The starting design was an 80-residue minibinder that laid its second and third helices across the strands of its target, an ASCH domain protein from Bacilli.

Target sequence: MNERKTHELKILPEYFTAVASGIKRFEIRKNDRGYNVGDILRLNEYENGKYTGNVHVVEITYITDYAQQDNFVVLGIK

Starting binder: NEELIAEYEKILKEFEELAKDPKERRKGIYSAMDLFNAIFDAAQDPKLSKKERKKFDKLLVRLAKVYLALGGSSGDDDDQ

Here is the predicted structure of the unmutated complex.
């Protein structure tokens, strides 16, 4: 199975910079999109209701297993 | 890996205390990022038992809650 999903996500400028620089290698997101290891995240910088035009692309490397936890997932990214 | 898990639990408790002090939050956010990175790296070890993997997942969820309390962002429009 080589079908890889690409997810479009919004990210605030401070955290966009942190991900792009490599110091933030995770994302905390609502578990409402069916994330899988190997999927691609397009992190679209977004501020004040508007896309800035900057995008950073990462791959999901890890997903927490939490069937009885909060409604979010913690994703490892590279 | 039991020693490593115990070490991460100790560090995580320190972050939980930092979340109570507004003066330390900015510093705590970036240090929490370092801990996330370390735990994710350790959790991808193929030699981990299922029990150990479950402990790492619990640490990651607990750290996520602290990160958000420190003022970290999940990045969605609907983020709190």

Structures and outcomes here were computed, not measured, with each binding change reflecting how a structure prediction model rated that variant's interface.

From helix 2, the binder's Met33, Phe36 and Phe40 gathered around target Phe26, while its Asn37 hydrogen-bonded to the target backbone and its Asp41 paired with target Arg25. Helix 3 rested on the target's Ile28, Tyr62, Thr64 and Phe72, then gave way to a glycine-rich, acidic tail near target Tyr15 and Arg29.

## Step 1: G72I

G72I, in the tail, was expected to reduce affinity relative to the start. The glycine had only grazed target Tyr15, and isoleucine packed against it, but binder Gly71 lost its backbone hydrogen bond to that tyrosine and binder Ser73 its packing. A branched residue probably restricted the turn that positioned both neighbours.

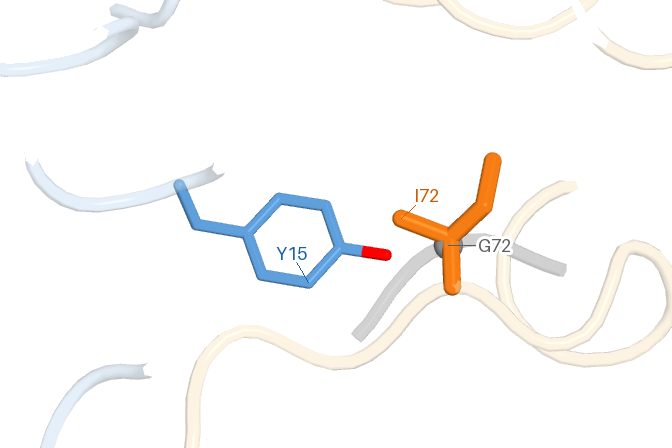
G72I beside target Tyr15, with the old residue in gray, the new in orange and the target in blue. Dashes in these pictures mark polar contacts in a single prediction; the description keeps to bonds found in a majority of the models.

## Step 2: F36I+D57N

F36I+D57N was expected to leave affinity about unchanged. On helix 2, the smaller Ile36 kept target Phe26 but no longer reached Val74. On helix 3, Asn57 kept the hydrogen bond to target Tyr62 and let go of Thr64 and Asp65. Relief of charge repulsion with that aspartate may have offset the losses. The starting design remained the current lead.

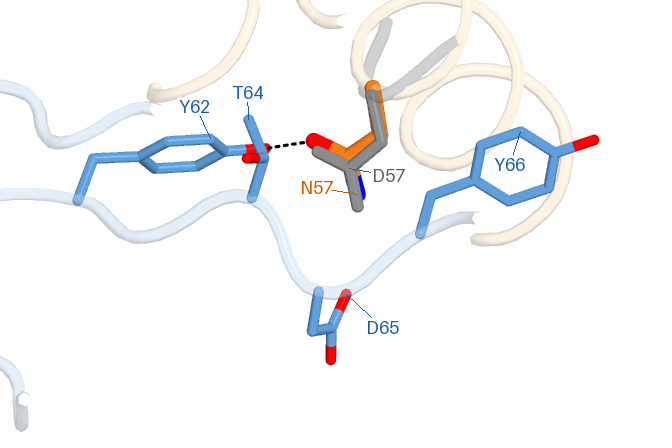
D57N with target Tyr62, Thr64, Asp65 and Tyr66.

## Step 3: Y30F+V61P

The Y30F+V61P variant was expected to be a much weaker binder. Without its hydroxyl, binder residue 30 lost both its hydrogen bond to target Glu14 and its contact with Ile23. The new Pro61 still met target Tyr66 but not Phe72. Proline lacks a backbone amide hydrogen and plausibly distorted helix 3, although neither replacement was tested alone.

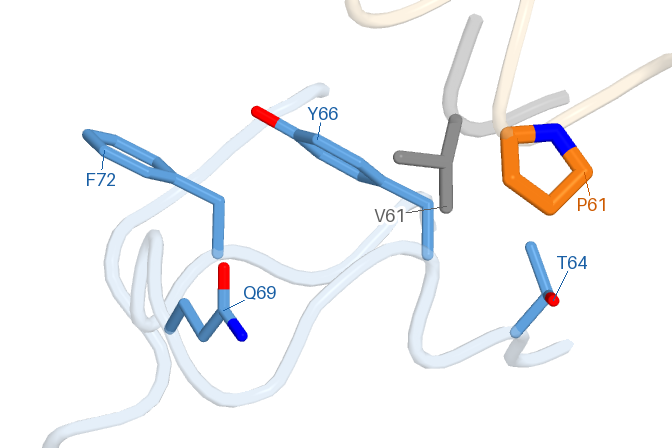
V61P with target Thr64, Tyr66, Gln69 and Phe72.

## Step 4: F40I+Q44M

F40I+Q44M, both on helix 2, was expected to enhance affinity and became the current lead. Binder Phe40 had spread over target Phe26, Tyr62 and Val74 through Gly76, whereas isoleucine touched only Tyr62 and Gly76. Methionine at 44 added target Thr61 to the glutamine's Tyr62 contact, and binder Leu60 now reached target Val74. The pair may have let the helices settle more comfortably around the tyrosine.

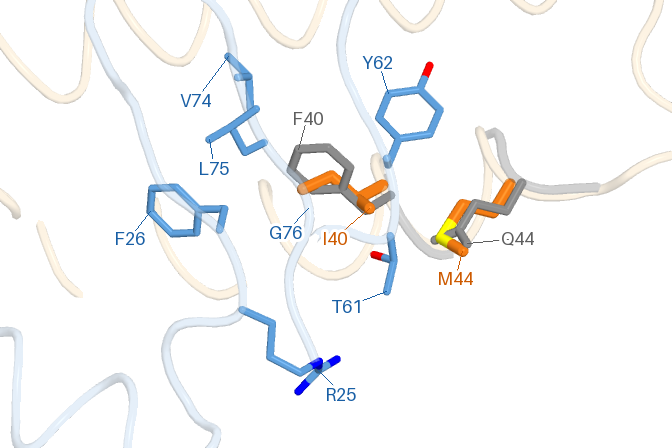
F40I+Q44M with target Phe26, Thr61, Tyr62, Val74 and Gly76.

## Step 5: D57S

No real change in affinity was expected from D57S. Serine preserved the aspartate's contact with target Thr64 and its hydrogen bond to the Asp65 backbone, but not the bond to Tyr62. Binder Arg53 also left that tyrosine, suggesting that these polar links from helix 3 contributed little on balance.

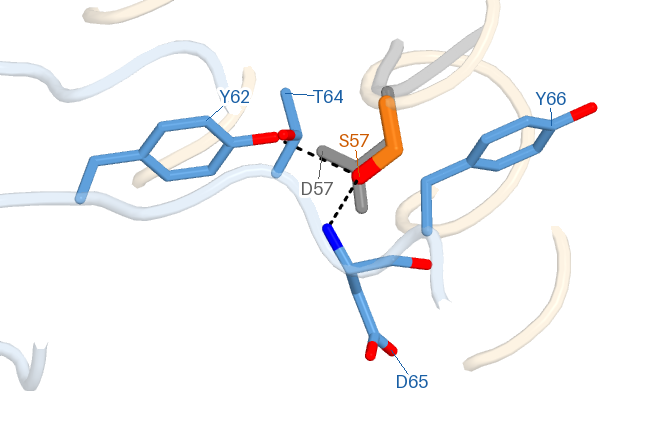
D57S with target Tyr62, Thr64, Asp65 and Tyr66.

## Step 6: F36Y+N37D

F36Y+N37D, in the middle of helix 2, was expected to reduce affinity sharply. The new Tyr36 hydrogen-bonded to the backbone of target Gly76 but left Ile28. Binder Asp37 exchanged the asparagine's bonds to the target backbone at Ile23 and Arg25 for a salt bridge with Arg25, and binder Met44 came off the target. Unlike an amide, a carboxylate cannot donate hydrogen bonds, so the helix may have lost an anchor.

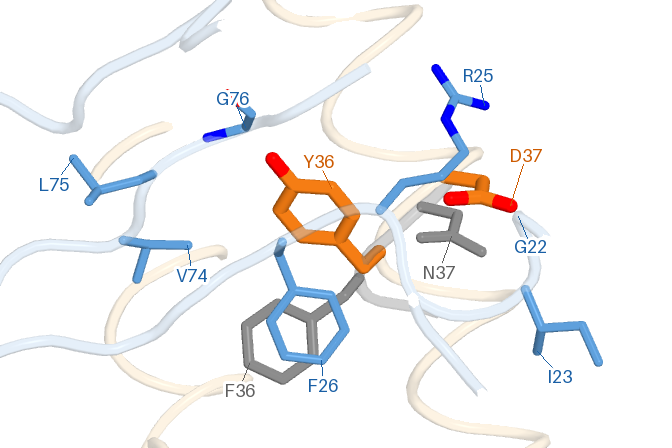
F36Y+N37D with target Ile23, Arg25, Phe26, Val74 and Gly76.

## Step 7: N37D+S74Q

N37D+S74Q was expected to give a weaker binder. Aspartate again traded the backbone bonds for target Arg25's charge. In the tail, Gln74 kept the serine's hydrogen bond to target Lys24 but dropped those to Glu27 and Arg29. The binder shifted, taking its Tyr30 off target Glu14 and its Met33 off target Tyr15. Two setbacks now shared N37D, which cast suspicion on it without isolating it.

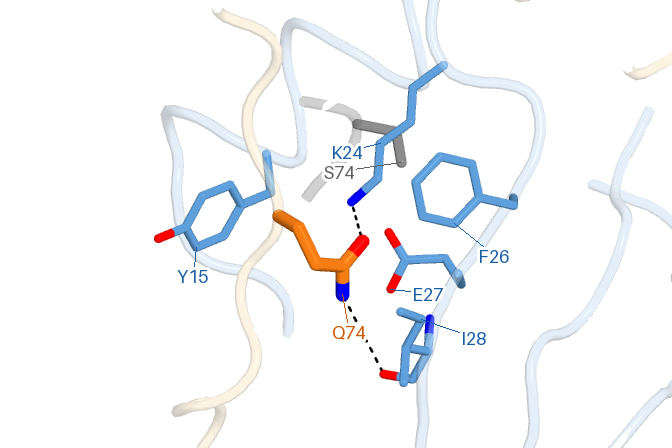
S74Q near target Lys24, Glu27 and Ile28, with the old binder superposed on the new pose.

## Step 8: R53V+D79N

With R53V+D79N, expected affinity stayed about level. Arg53, on binder helix 3, had hydrogen-bonded to target Tyr62 and the Ile63 backbone, while valine scarcely reached the tyrosine. Tail residue 79 moved from target Lys30 to a backbone hydrogen bond with Arg33. Either the arginine was dispensable or the tail compensated.

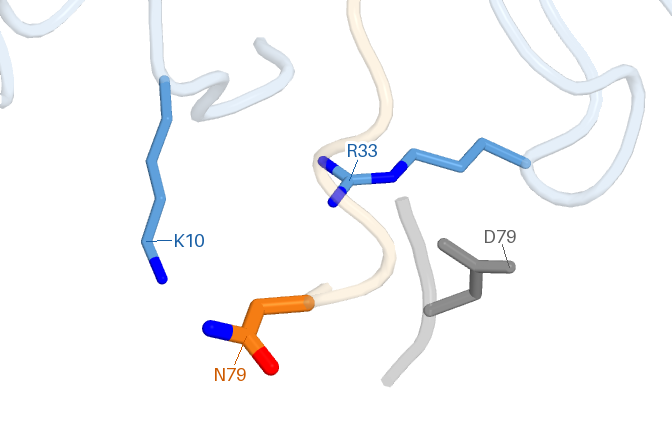
D79N near target Lys10 and Arg33, with the old binder superposed on the new pose.

## Step 9: I40D+M44F

A far weaker binder was expected from I40D+M44F. The new Asp40 formed a salt bridge with target Arg25 and a hydrogen bond to Tyr62, but gave up Gly76. Phenylalanine at 44 kept only target Tyr62, which binder Ala43 no longer touched. Stripping water from a carboxylate in this largely nonpolar patch probably cost more than the new bonds repaid, though the bulky ring may have contributed.

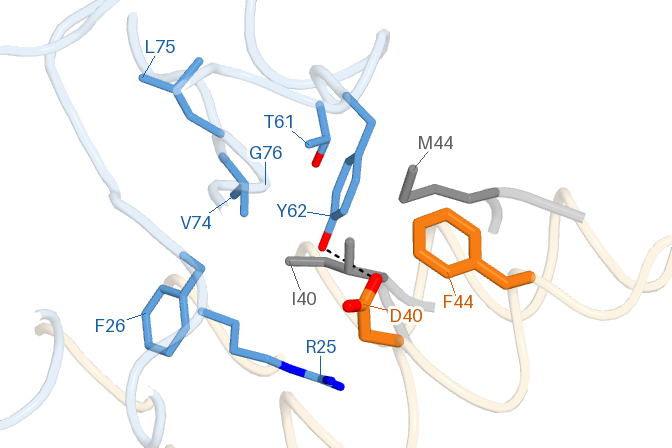
I40D+M44F with target Arg25, Thr61, Tyr62 and Gly76.

## Step 10: M44L

M44L alone was expected to make little difference to affinity. Leucine stayed on target Tyr62 without the methionine's reach to Thr61, and the binder's Ile40 and Arg53 slipped off the tyrosine. Either aliphatic side chain seemed adequate here, and the current lead kept methionine.

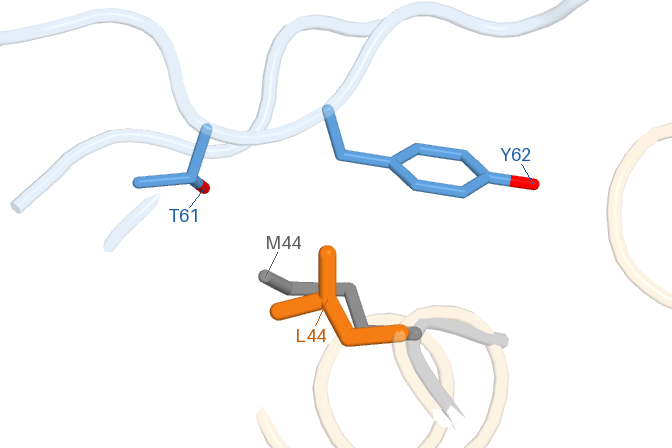
M44L with target Thr61 and Tyr62.

## Step 11: R53L+S74K

The R53L+S74K variant was expected to bind about as well as the current lead. Leucine lay against target Tyr62 without the arginine's hydrogen bonds. Lysine lost the serine's bonds to target Lys24, Glu27 and Arg29, but the backbone of binder Gly75 picked up that arginine, so the flexible tail apparently adapted.

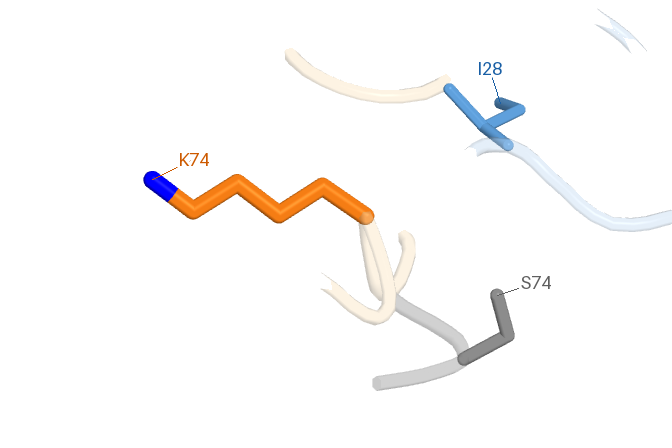
S74K near target Ile28, with the old binder superposed on the new pose.

## Step 12: G75L+D79N

G75L+D79N, both in the tail, was expected to yield a stronger binder and was carried forward. Binder Gly75 had only brushed the surface, whereas leucine packed against target Ile28 and Phe72, extending the hydrophobic contact made by helix 3. Binder Asn79 left target Lys30 and hardly engaged anything. Leucine seemed the likelier contributor, since D79N had appeared in a neutral pair in step 8, but it was never tested alone.

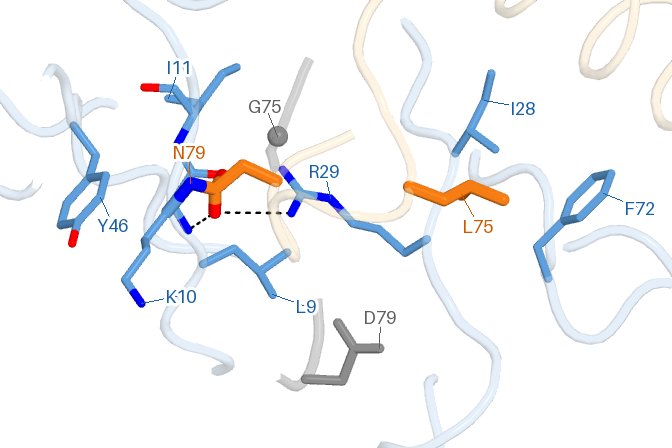
G75L+D79N near target Lys10, Ile28, Arg29 and Phe72, with the old binder superposed on the new pose.

## Step 13: I40V+L60Y

I40V+L60Y was expected to reduce affinity greatly. One carbon shorter, binder Val40 lost target Gly76 and nearly lost Tyr62. On helix 3, Tyr60 met the same target residues as the leucine had: Tyr62, Thr64 and Val74. Binder Phe36, however, lost its hold on that valine. A gap at one position and crowding at the other may have unsettled the core of the interface.

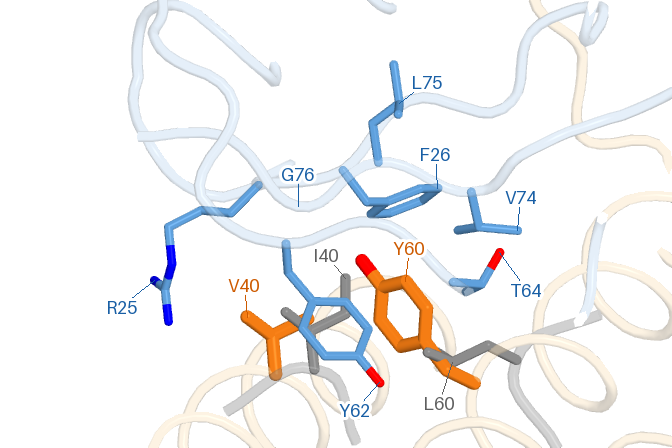
I40V+L60Y with target Tyr62, Thr64, Val74 and Gly76.

## Step 14: R53I+Y67T

R53I+Y67T, at opposite ends of helix 3, was expected to leave affinity much the same. Isoleucine surrendered the arginine's hydrogen bonds, and threonine lost the tyrosine's packing on target Phe26 and only skimmed Ile28. The binder's Arg26 and Tyr30 also released target Glu14, while its Leu75 gained target Lys30. The contacts did not explain why so much loss was tolerated.

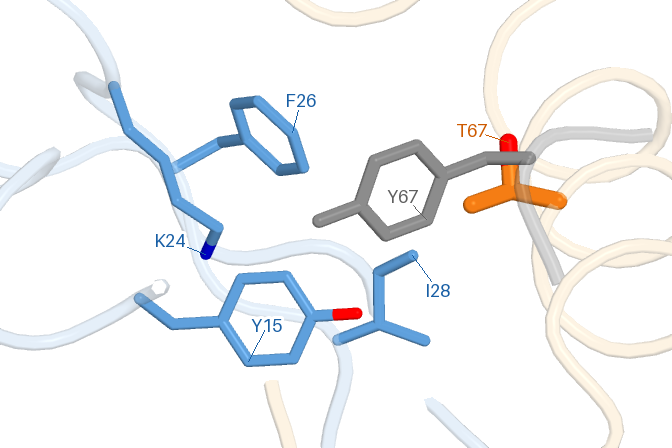
Y67T with target Tyr15, Lys24, Phe26 and Ile28.

## Step 15: S73G

The single tail replacement S73G was expected to enhance affinity, and it joined the current lead. Glycine gave up most of the serine's contact with target Tyr15, but binder Arg26 and the backbone of binder Gly72 both gained hydrogen bonds to that tyrosine. Binder Leu75 also reached target Lys30. The added backbone freedom probably let the tail turn into a better fit.

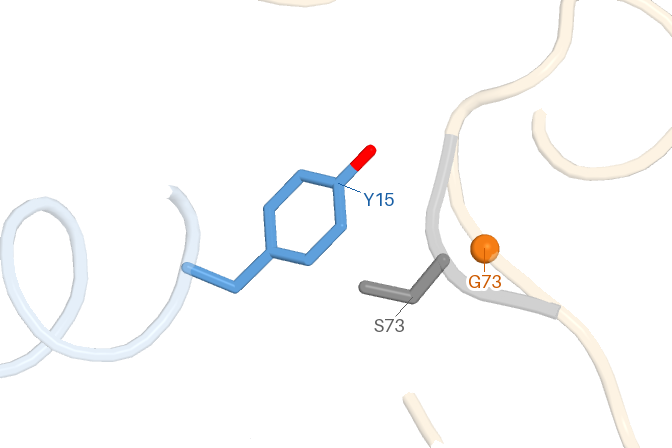
S73G beside target Tyr15.

## Step 16: M33D+K65E

M33D+K65E was expected to produce a weaker binder and was not kept. On helix 2, aspartate retained target Lys24 and Phe26 but lost the methionine's reach to Tyr15 and Ala18, and nearby bonds to target Glu14 disappeared. On helix 3, glutamate stayed against target Phe72 but broke the lysine's salt bridge with Asp70. Lost hydrophobic cover and the charge reversal could each have mattered.

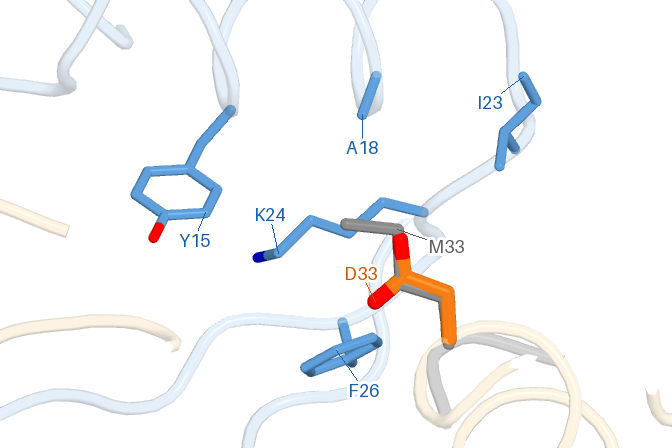
M33D with target Tyr15, Ala18, Lys24 and Phe26.

## The resulting design

The best design came from step 15 and carried F40I+Q44M+S73G+G75L+D79N. It was expected to be a far stronger binder than the start, and its interface was predicted with confidence.

Final binder: NEELIAEYEKILKEFEELAKDPKERRKGIYSAMDLFNAIIDAAMDPKLSKKERKKFDKLLVRLAKVYLALGGGSLDDDNQ

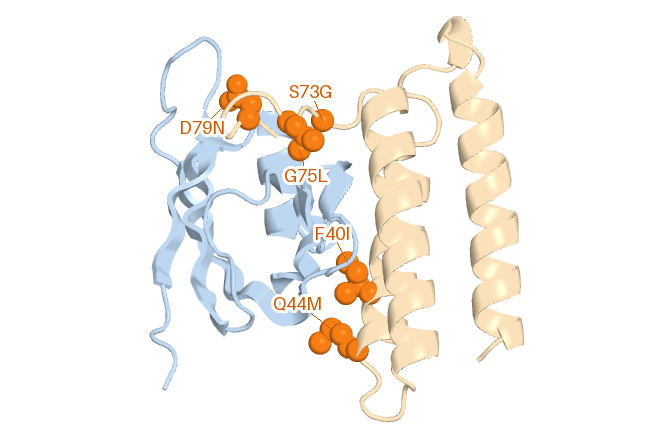
The whole final complex, with the target in pale blue, the binder in pale orange and side chains that differ from the start as orange spheres.

The predictions favored well-fitted nonpolar cover over the target's Phe26, Ile28, Tyr62, Phe72 and Val74. The binder supplied it with Met33, Phe36, Ile40 and Leu60, methionine or leucine at 44, and a tail with glycines at 72 and 73 leading into Leu75. Around that core, the best design kept an amide at 37 for the target backbone, its Asp41 against target Arg25 and its Lys65 against target Asp70. Binder positions 53, 57 and 67 were tolerant of the replacements tried.

The predictions disfavored isoleucine at binder position 72 and, on the evidence of paired replacements only, aspartate at 33, 37 or 40, tyrosine at 36 or 60, valine at 40, glutamate at 65 and proline within helix 3. New salt bridges to target Arg25 did not rescue variants that gave up packing or hydrogen bonds to the target backbone.